Interviewer: How does this 79-residue minibinder sit on its target, a PqqD family protein from Sphingobacterium?

Target: MRLRKDLEVRQVGEDYVIIEPDQGMMDFSKVYTLNETAAWLWNSLKNTDFTVDDVVKLLMEEYELSDNDHKTVEADAENLIAIFKKNNLLAED

Starting binder: SPSSGRRVSREEYERLIRPGRYFQGPPEEENETEGERRLRRAARMMNEELRRYEGSEDYEEELERLLRMLLRMRRAIAQ

This is the structural model for those sequences.
């Protein structure tokens, strides 16, 4: 799966935002905010073809987690991807 | 975050990842509060204002100014 290439995360002060384009123009009614973790994930996954397992690996490498956490982290990665899909952040295949 | 070359603590994982609050979109139109309606109206006005800067050297500065204003309004409504 891939993130949409037409979207860009902007840093505005301490906030991270995506503003969805409408016919090539900015639409302030379609502003999404990301926390620092979501922005980090976005930048790590952009321009990649990734799987749930790739997200799990990123989380396991960044955080002090053990092999005992793997099923929990997999569920969290699936939830992250589901949220991205629900908000139209994933590119169509 | 790779801030110090060491991994981020499990406690930070539980705080940042597990709640699922990474992402906040615009309010949905159904059951819109009065504050959310004002926000949506302000967003439309911001669209018009930014269009006046298209092709301007000040476009990015105006975009950032409008985004700061929108986020301030959104935070005020959430409280």
């Amino acid at each position: 799966m891939r993130l949409r290439k037409d979207l860009e995360v902007r840093q505005v002060g301490e906030d991270y935002v995506i503003i969805e384009p409408d016919q090539g123009m900015m639409d302030f009614s379609k502003v999404y905010t990301l926390n620092e973790t979501a922005a980090w994930l976005w930048n790590s996954l952009k321009n990649t073809d990734f799987t749930v397992d790739d997200v799990v690996k990123l989380l396991m490498e960044e955080y002090e987690l053990s092999d005992n956490d793997h099923k929990t982290v997999e569920a969290d990665a699936e939830n992250l991807i589901a949220i991205f899909k629900k908000n139209n952040l994933l590119a169509e295949d | 975050s790779p801030s110090s070359g060491r991994r981020v603590s499990r406690e930070e994982y539980e705080r940042l990842i597990r709640p699922g609050r990474y992402f906040q979109g615009p309010p949905e139109e159904e059951n819109e509060t009065e504050g959310e309606r004002r926000l949506r109206r302000a967003a439309r006005m911001m669209n018009e204002e930014l269009r006046r800067y298209e092709g301007s050297e000040d476009y990015e500065e105006e975009l950032e100014r409008l985004l700061r204003m929108l986020l301030r309004m959104r935070r005020a409504i959430a409280q």

Designer: Binder helix 1 lies against target Leu59, Tyr63 and Asp76, and the following loop pairs its backbone with target Thr33 and Asn35. Helices 2 and 3 surround target Phe28, with helix 3 also covering target strand residues Val12, Val17 and Val31. All structures and binding effects here are computed, not measured. Each candidate is compared with the parent sequence, the best design so far.

Interviewer: Take the binder swaps Tyr22Trp, Met46Phe and Leu66Val. What happens to binding?

Designer: Loop residue Tyr22 touches target Leu80 and Ile83, while the other two flank target Phe28. Predicted binding decreases sharply. The tryptophan adds target Ala38 and Phe84, but binder Leu50 and Leu67 lose contacts, so the fit around target Phe28 may suffer.

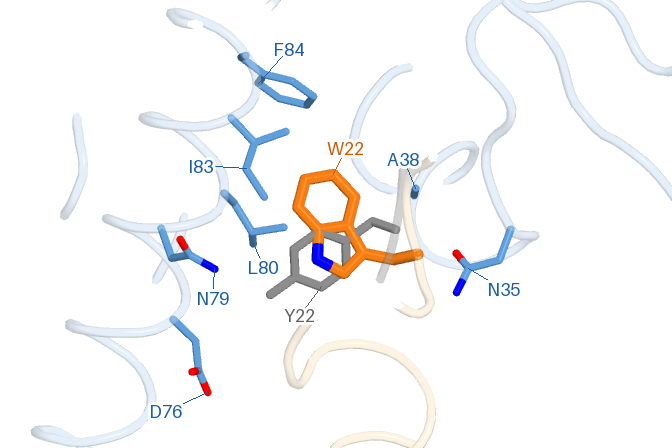
Tyr22Trp, with the old side chain gray, the new one orange, and target residues including Leu80 and Ile83 blue. Here and below, any dashes link polar atoms that lie close in one sampled model; some don't hold up in repeat predictions, and the text doesn't count them.

Interviewer: Is the candidate with Glu54Met and Leu67Lys expected to be a poorer binder?

Designer: Loop residue Glu54 grazes target Met25, and Leu67 in helix 3 covers target Val12, Val17, Phe28 and Val31. Yes, it is predicted to be far poorer. No reliable bound arrangement emerges, possibly because burying a charge on that greasy patch is costly.

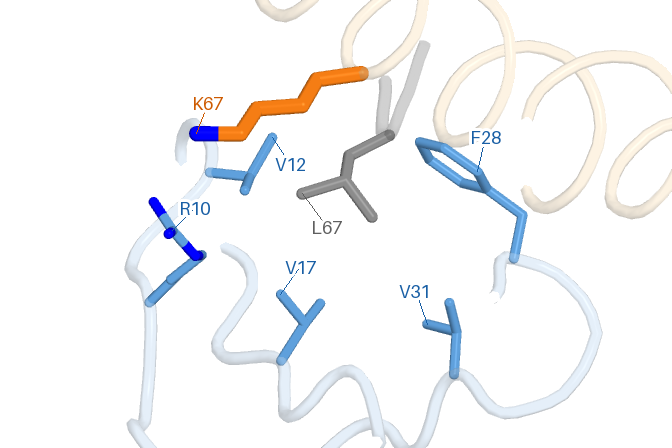
Leu67Lys overlaid on the parent's pose, near target Val12, Val17, Phe28 and Val31.

Interviewer: Would Leu16Tyr with Leu66Val be a gain or a loss?

Designer: Leu16 in helix 1 skims target Asn35, Thr37 and Tyr63, and Leu66 meets target Phe28. A predicted loss. The tyrosine rests on target Thr37, but binder Asn47 loses its hydrogen bond to target Asp27. The shorter valine may support that target loop less well.

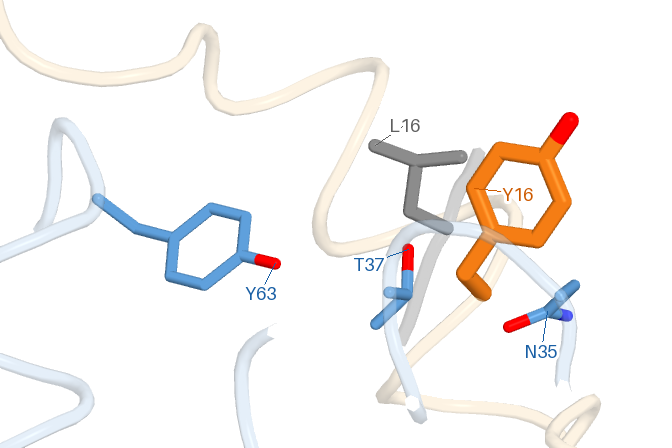
Leu16Tyr beside target Asn35, Thr37 and Tyr63.

Interviewer: Is the candidate with Leu50Gln and Leu67Tyr predicted to bind better or worse?

Designer: Leu50 in helix 2 touches target Met26 and Phe28, and Leu67 covers the target's valine patch. Worse, in the model. Glutamine hydrogen-bonds to the target Met26 backbone, and tyrosine trades target Val17 for Ile19. Those contacts may not repay the loss of two nonpolar leucines.

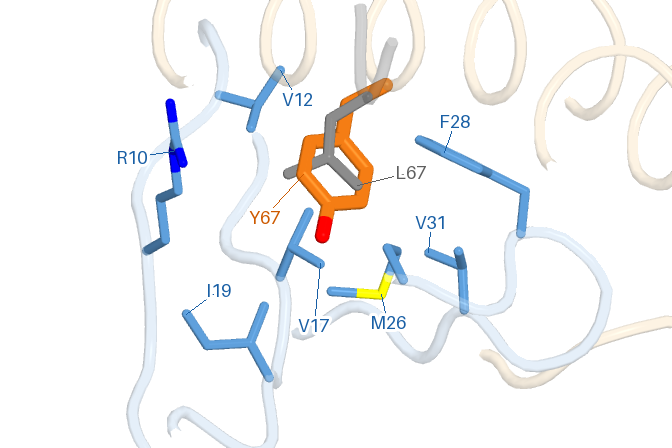
Leu67Tyr among target Val12, Val17, Ile19 and Phe28.

Interviewer: Consider Phe23Tyr and Gly25Ala, in the loop. Do they raise, lower or preserve computed binding?

Designer: Phe23 nestles among target Tyr32, Leu34, Ile83, Asn87 and Leu89, while Gly25 brushes target Val31 and Tyr32. They preserve predicted binding. The new hydroxyl bonds to target Asn87, and alanine meets target Tyr32. That bond may merely replace one with water.

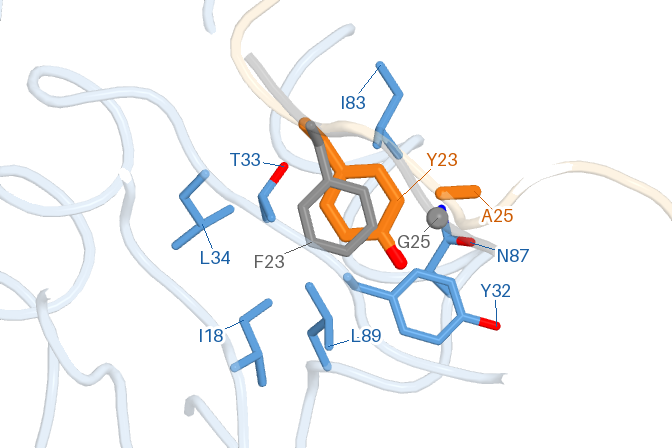
Phe23Tyr and Gly25Ala near target Tyr32, Leu34 and Asn87.

Interviewer: Suppose Ala43Arg, Met46Phe and Leu66Ala go in. What happens?

Designer: All three original helix residues touch target Phe28, and Ala43 also meets target Ser29. Binding is expected to weaken greatly. Arginine bonds to the target Phe28 backbone, yet this is another large loss pairing Met46Phe with a smaller residue 66, suggesting that combination cradles the ring poorly.

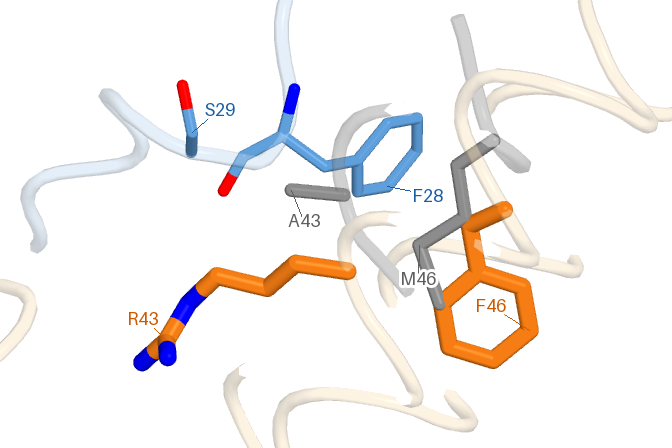
Ala43Arg and Met46Phe beside target Phe28 and Ser29.

Interviewer: Next come Ile17Val and Leu67Lys. What happens to binding?

Designer: Ile17 in helix 1 touches target Thr37, Leu59, Tyr63 and Asp76, and Leu67 sits on the target valines. Computed binding decreases steeply, and the binder again has no dependable placement. The shared lysine is the likely cause, though it has not appeared alone.

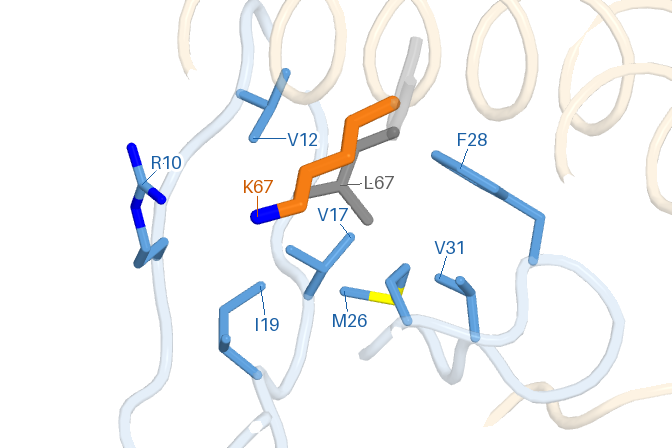
Leu67Lys with target Val12, Val17, Phe28 and Val31.

Interviewer: Are Arg68Tyr and Leu71Met, in helix 3, expected to make a poorer binder?

Designer: Arg68 touches target Val12, and Leu71 touches target Asp15 and Val17. No, the candidate is predicted to be equivalent. The replacements keep those contacts and add target Gly13 and Thr33, perhaps too peripherally to matter.

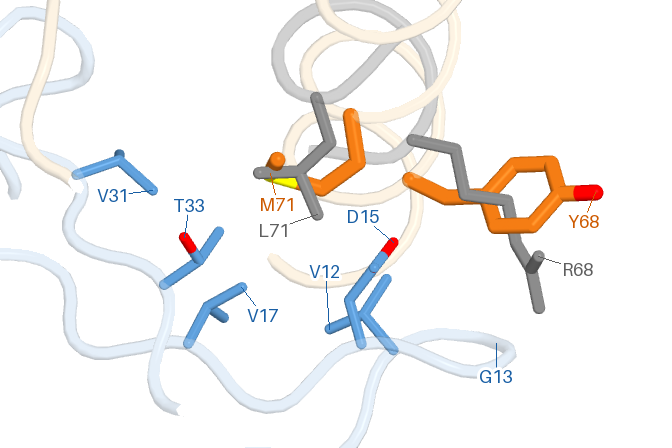
Arg68Tyr and Leu71Met near target Val12, Gly13, Asp15 and Thr33.

Interviewer: Would Leu63Phe with Leu66Lys be a gain or a loss?

Designer: Both helix 3 leucines touch target Phe28, and Leu63 also meets target Met26. A loss, as modelled. Phenylalanine additionally reaches target Arg10 and Ile19, but lysine puts a charge beside target Phe28, where leucine probably fits better.

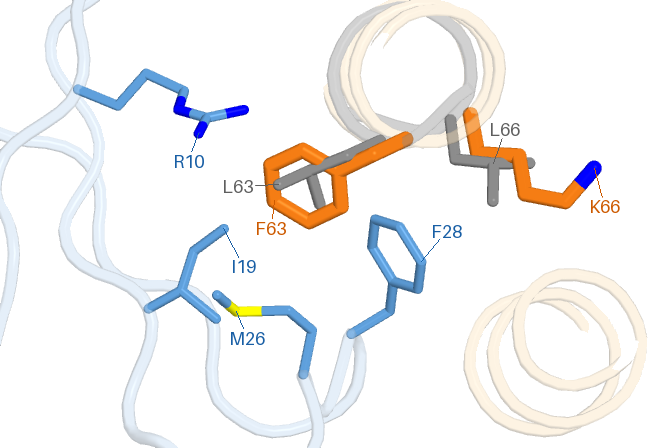
Leu63Phe and Leu66Lys with target Arg10, Ile19, Met26 and Phe28.

Interviewer: Would a candidate with Ser1Asn, Arg21Tyr and Leu67Tyr be expected to bind better or worse?

Designer: Terminal Ser1 grazes target Glu62, loop residue Arg21 bonds through its backbone to target Asn35, and Leu67 covers the valine patch. Far worse, by prediction. Residue 21 loses its bond, and binder Arg75 loses its salt bridge to target Asp15. Tyr67 keeps its partners, but its bulk may displace helix 3.

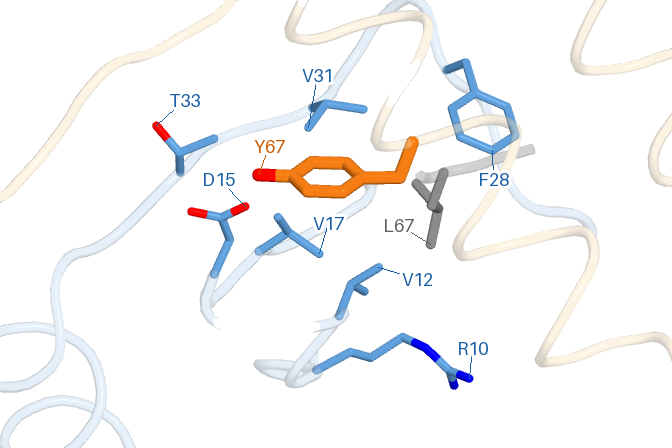
Leu67Tyr near target Val12, Asp15, Val17 and Val31.

Interviewer: Consider Val8Trp and Ser9Asn. Do they raise, lower or preserve predicted binding?

Designer: Both precede helix 1. Val8 pairs its backbone with target Glu62 and Glu64, and Ser9 skims target Tyr63 and Glu64. Computed binding is preserved. Tryptophan keeps the pairing and reaches target Glu36, Thr37 and Trp40, possibly offset by contacts lost at binder Arg7 and Tyr13.

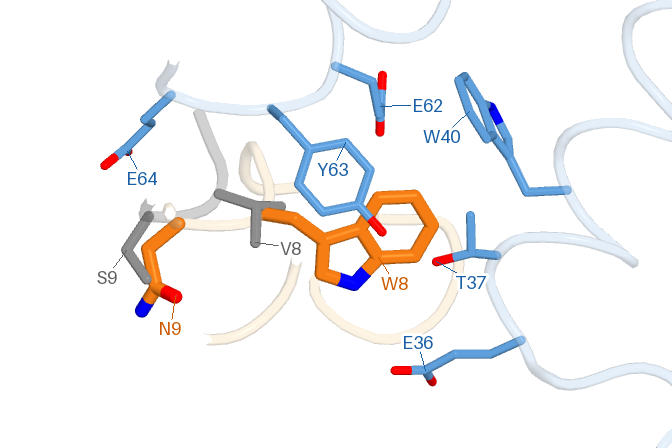
Val8Trp and Ser9Asn near target Glu36, Trp40 and Tyr63.

Interviewer: Suppose Leu16Glu and Leu67Thr are introduced. What follows?

Designer: Leu16 only brushes target Asn35, Thr37 and Tyr63, while Leu67 spans the target valines and Phe28. Binding is predicted to improve, so this becomes the parent sequence. Glutamate hydrogen-bonds to target Thr37 and Tyr63, plausibly suiting those hydroxyls better than leucine does. Small, uncharged threonine retains target Val12 and Val17. Neither swap can take sole credit.

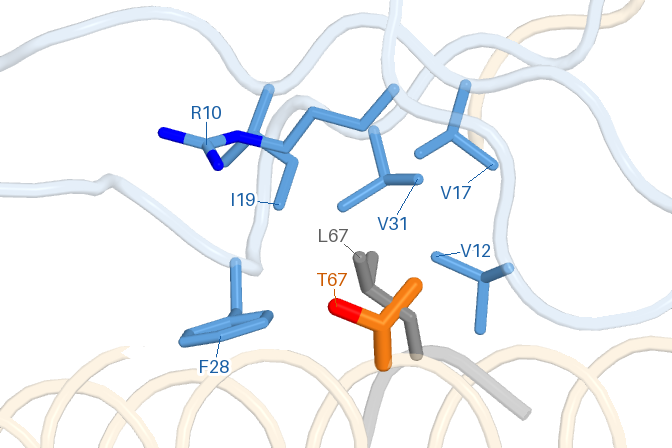
Leu67Thr with target Val12, Val17, Phe28 and Val31.

Interviewer: On that parent sequence, what do Ile17Thr and Leu70Phe do to binding?

Designer: Ile17 lies against target Thr37, Leu59, Tyr63 and Asp76, and Leu70 in helix 3 against target Phe28 and Val31. Predicted binding decreases. Phenylalanine keeps its partners, but threonine loses nearly all contact and binder Arg18 loses its salt bridge to target Asp76, suggesting a looser helix 1.

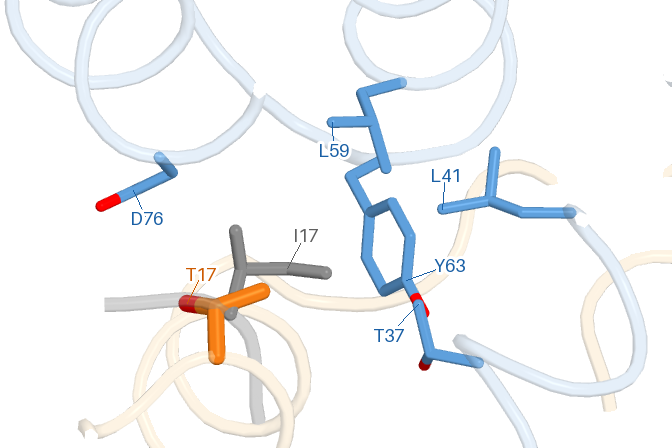
Ile17Thr near target Thr37, Leu59, Tyr63 and Asp76.

Interviewer: Is the candidate with Gln24Ala and Gly25Trp predicted to be a poorer binder?

Designer: In the loop, Gln24 hydrogen-bonds to target Thr33, and Gly25 lightly meets target Val31 and Tyr32. Yes, poorer in the model. Alanine keeps only the backbone pairing, and tryptophan leans on target Tyr32, perhaps straining a loop that prefers something small.

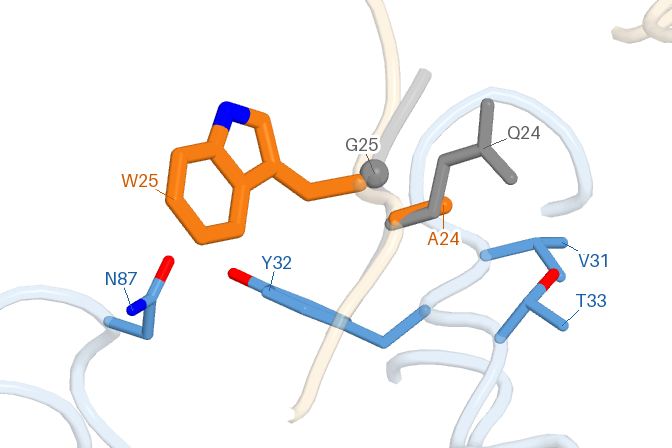
Gln24Ala and Gly25Trp beside target Val31, Tyr32 and Thr33.

Interviewer: Would Leu50Trp with Tyr59Ile be a gain or a loss?

Designer: Here Leu50 touches target Met25, Met26 and Phe28, and Tyr59 in helix 3 touches that same Met25. A computed loss. Tryptophan finds no new partners and isoleucine has no lasting contact, which may leave this target loop less well held.

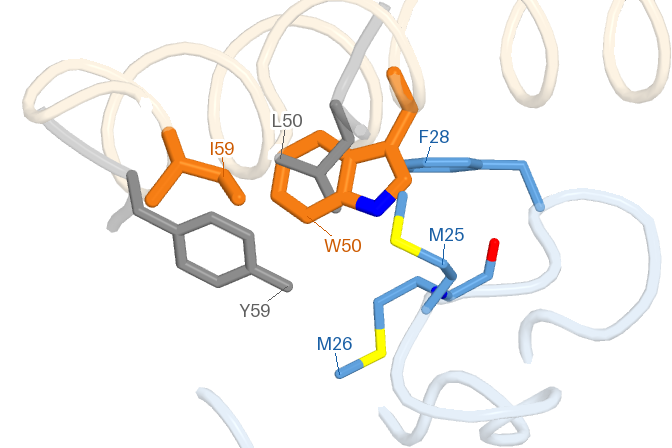
Leu50Trp and Tyr59Ile with target Met25, Met26 and Phe28.

Interviewer: With Phe23Leu and Leu50Phe, is the design predicted to bind better or worse?

Designer: Phe23 now touches target Leu34, Ile83, Phe84 and Leu89, and Leu50 meets target Met25, Met26 and Phe28. Better, by prediction, and both swaps carry forward. Leu23 trades target Phe84 and Leu89 for Tyr32 and Asn87, while Phe50 keeps the same partners. The shapes may fit better, but the contacts alone don't explain the gain.

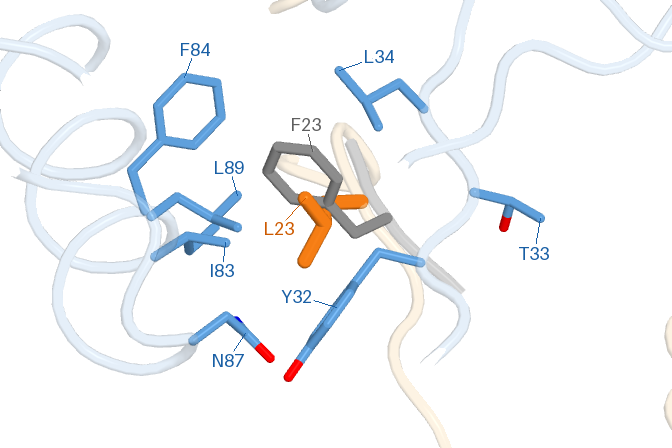
Phe23Leu among target Tyr32, Leu34, Ile83 and Asn87.

Interviewer: Consider Tyr22Phe, Gly25Tyr and Pro26Trp. Do these loop swaps raise, lower or preserve modelled binding?

Designer: Tyr22 rests on target Leu80 and Ile83, and Pro26 on target Tyr32, which Gly25 grazes. They lower predicted binding. Phe22 adds target Ala38 and Phe84, and Tyr25 meets target Lys30 and Tyr32, but Trp26 scarcely makes contact and binder Leu23 leaves target Ile83. The loop may be overcrowded.

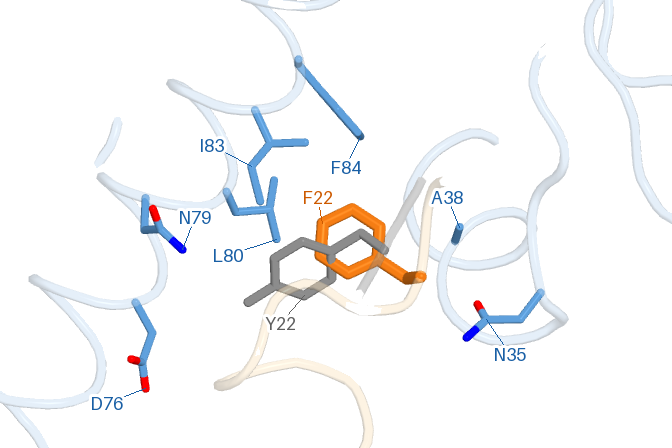
Tyr22Phe near target Ala38, Leu80, Ile83 and Phe84.

Interviewer: Suppose Val8Arg, Arg18Tyr and Gln24Glu go in. What happens?

Designer: All sit in loops. Val8 touches target Glu62 and Tyr63, Arg18 forms a salt bridge with target Asp76, and Gln24 bonds to target Thr33. Binding is expected to improve, and all three are kept. Arg8 retains its backbone pairing and adds a salt bridge to target Glu36 and a hydrogen bond to target Tyr63. Glu24 bonds as before, while Tyr18 has no steady partner. A positive charge on this acidic patch may outweigh the lost bridge.

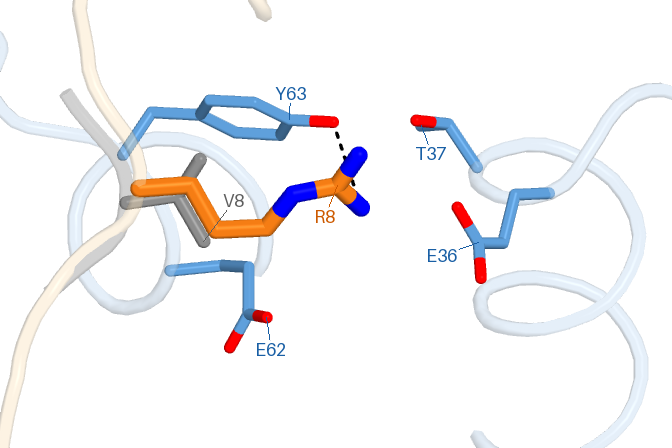
Val8Arg beside target Glu36, Glu62 and Tyr63.

Interviewer: Which design comes out best overall?

Designer: That one, predicted to bind far better than the start, with a confidently modelled interface. It carries Val8Arg, Leu16Glu, Arg18Tyr, Phe23Leu, Gln24Glu, Leu50Phe and Leu67Thr.

Final binder: SPSSGRRRSREEYEREIYPGRYLEGPPEEENETEGERRLRRAARMMNEEFRRYEGSEDYEEELERLTRMLLRMRRAIAQ

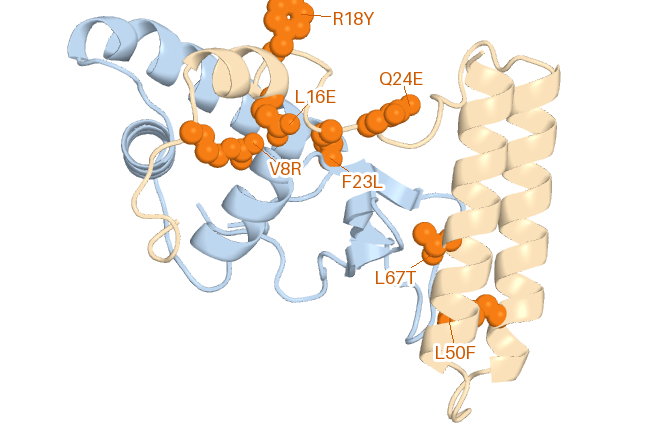
The final complex, with the target pale blue, the binder pale orange and side chains changed from the start as orange spheres.

Interviewer: What does this target want from a binder?

Designer: The swaps come in groups, so preferences at single positions are inferences. The predictions favor polar partners around target Glu36, Thr37 and Tyr63, such as binder Arg8 and Glu16, with Tyr13 and Ile17 retained nearby. They favor keeping the backbone pairing at binder positions 8, 22 and 24, a nonpolar leucine at 23 and a small residue at 25.

Around target Phe28, they favor a hydrophobic cradle of binder Met46, Phe50 and Leu66. Every candidate replacing Met46 or Leu66 fares worse, as do those with glutamine or tryptophan at 50. Against the target valines, the predictions favor a compact, uncharged residue at binder position 67, such as threonine or leucine. They disfavor lysine or tyrosine there, and large rings at 25, even when those add contacts.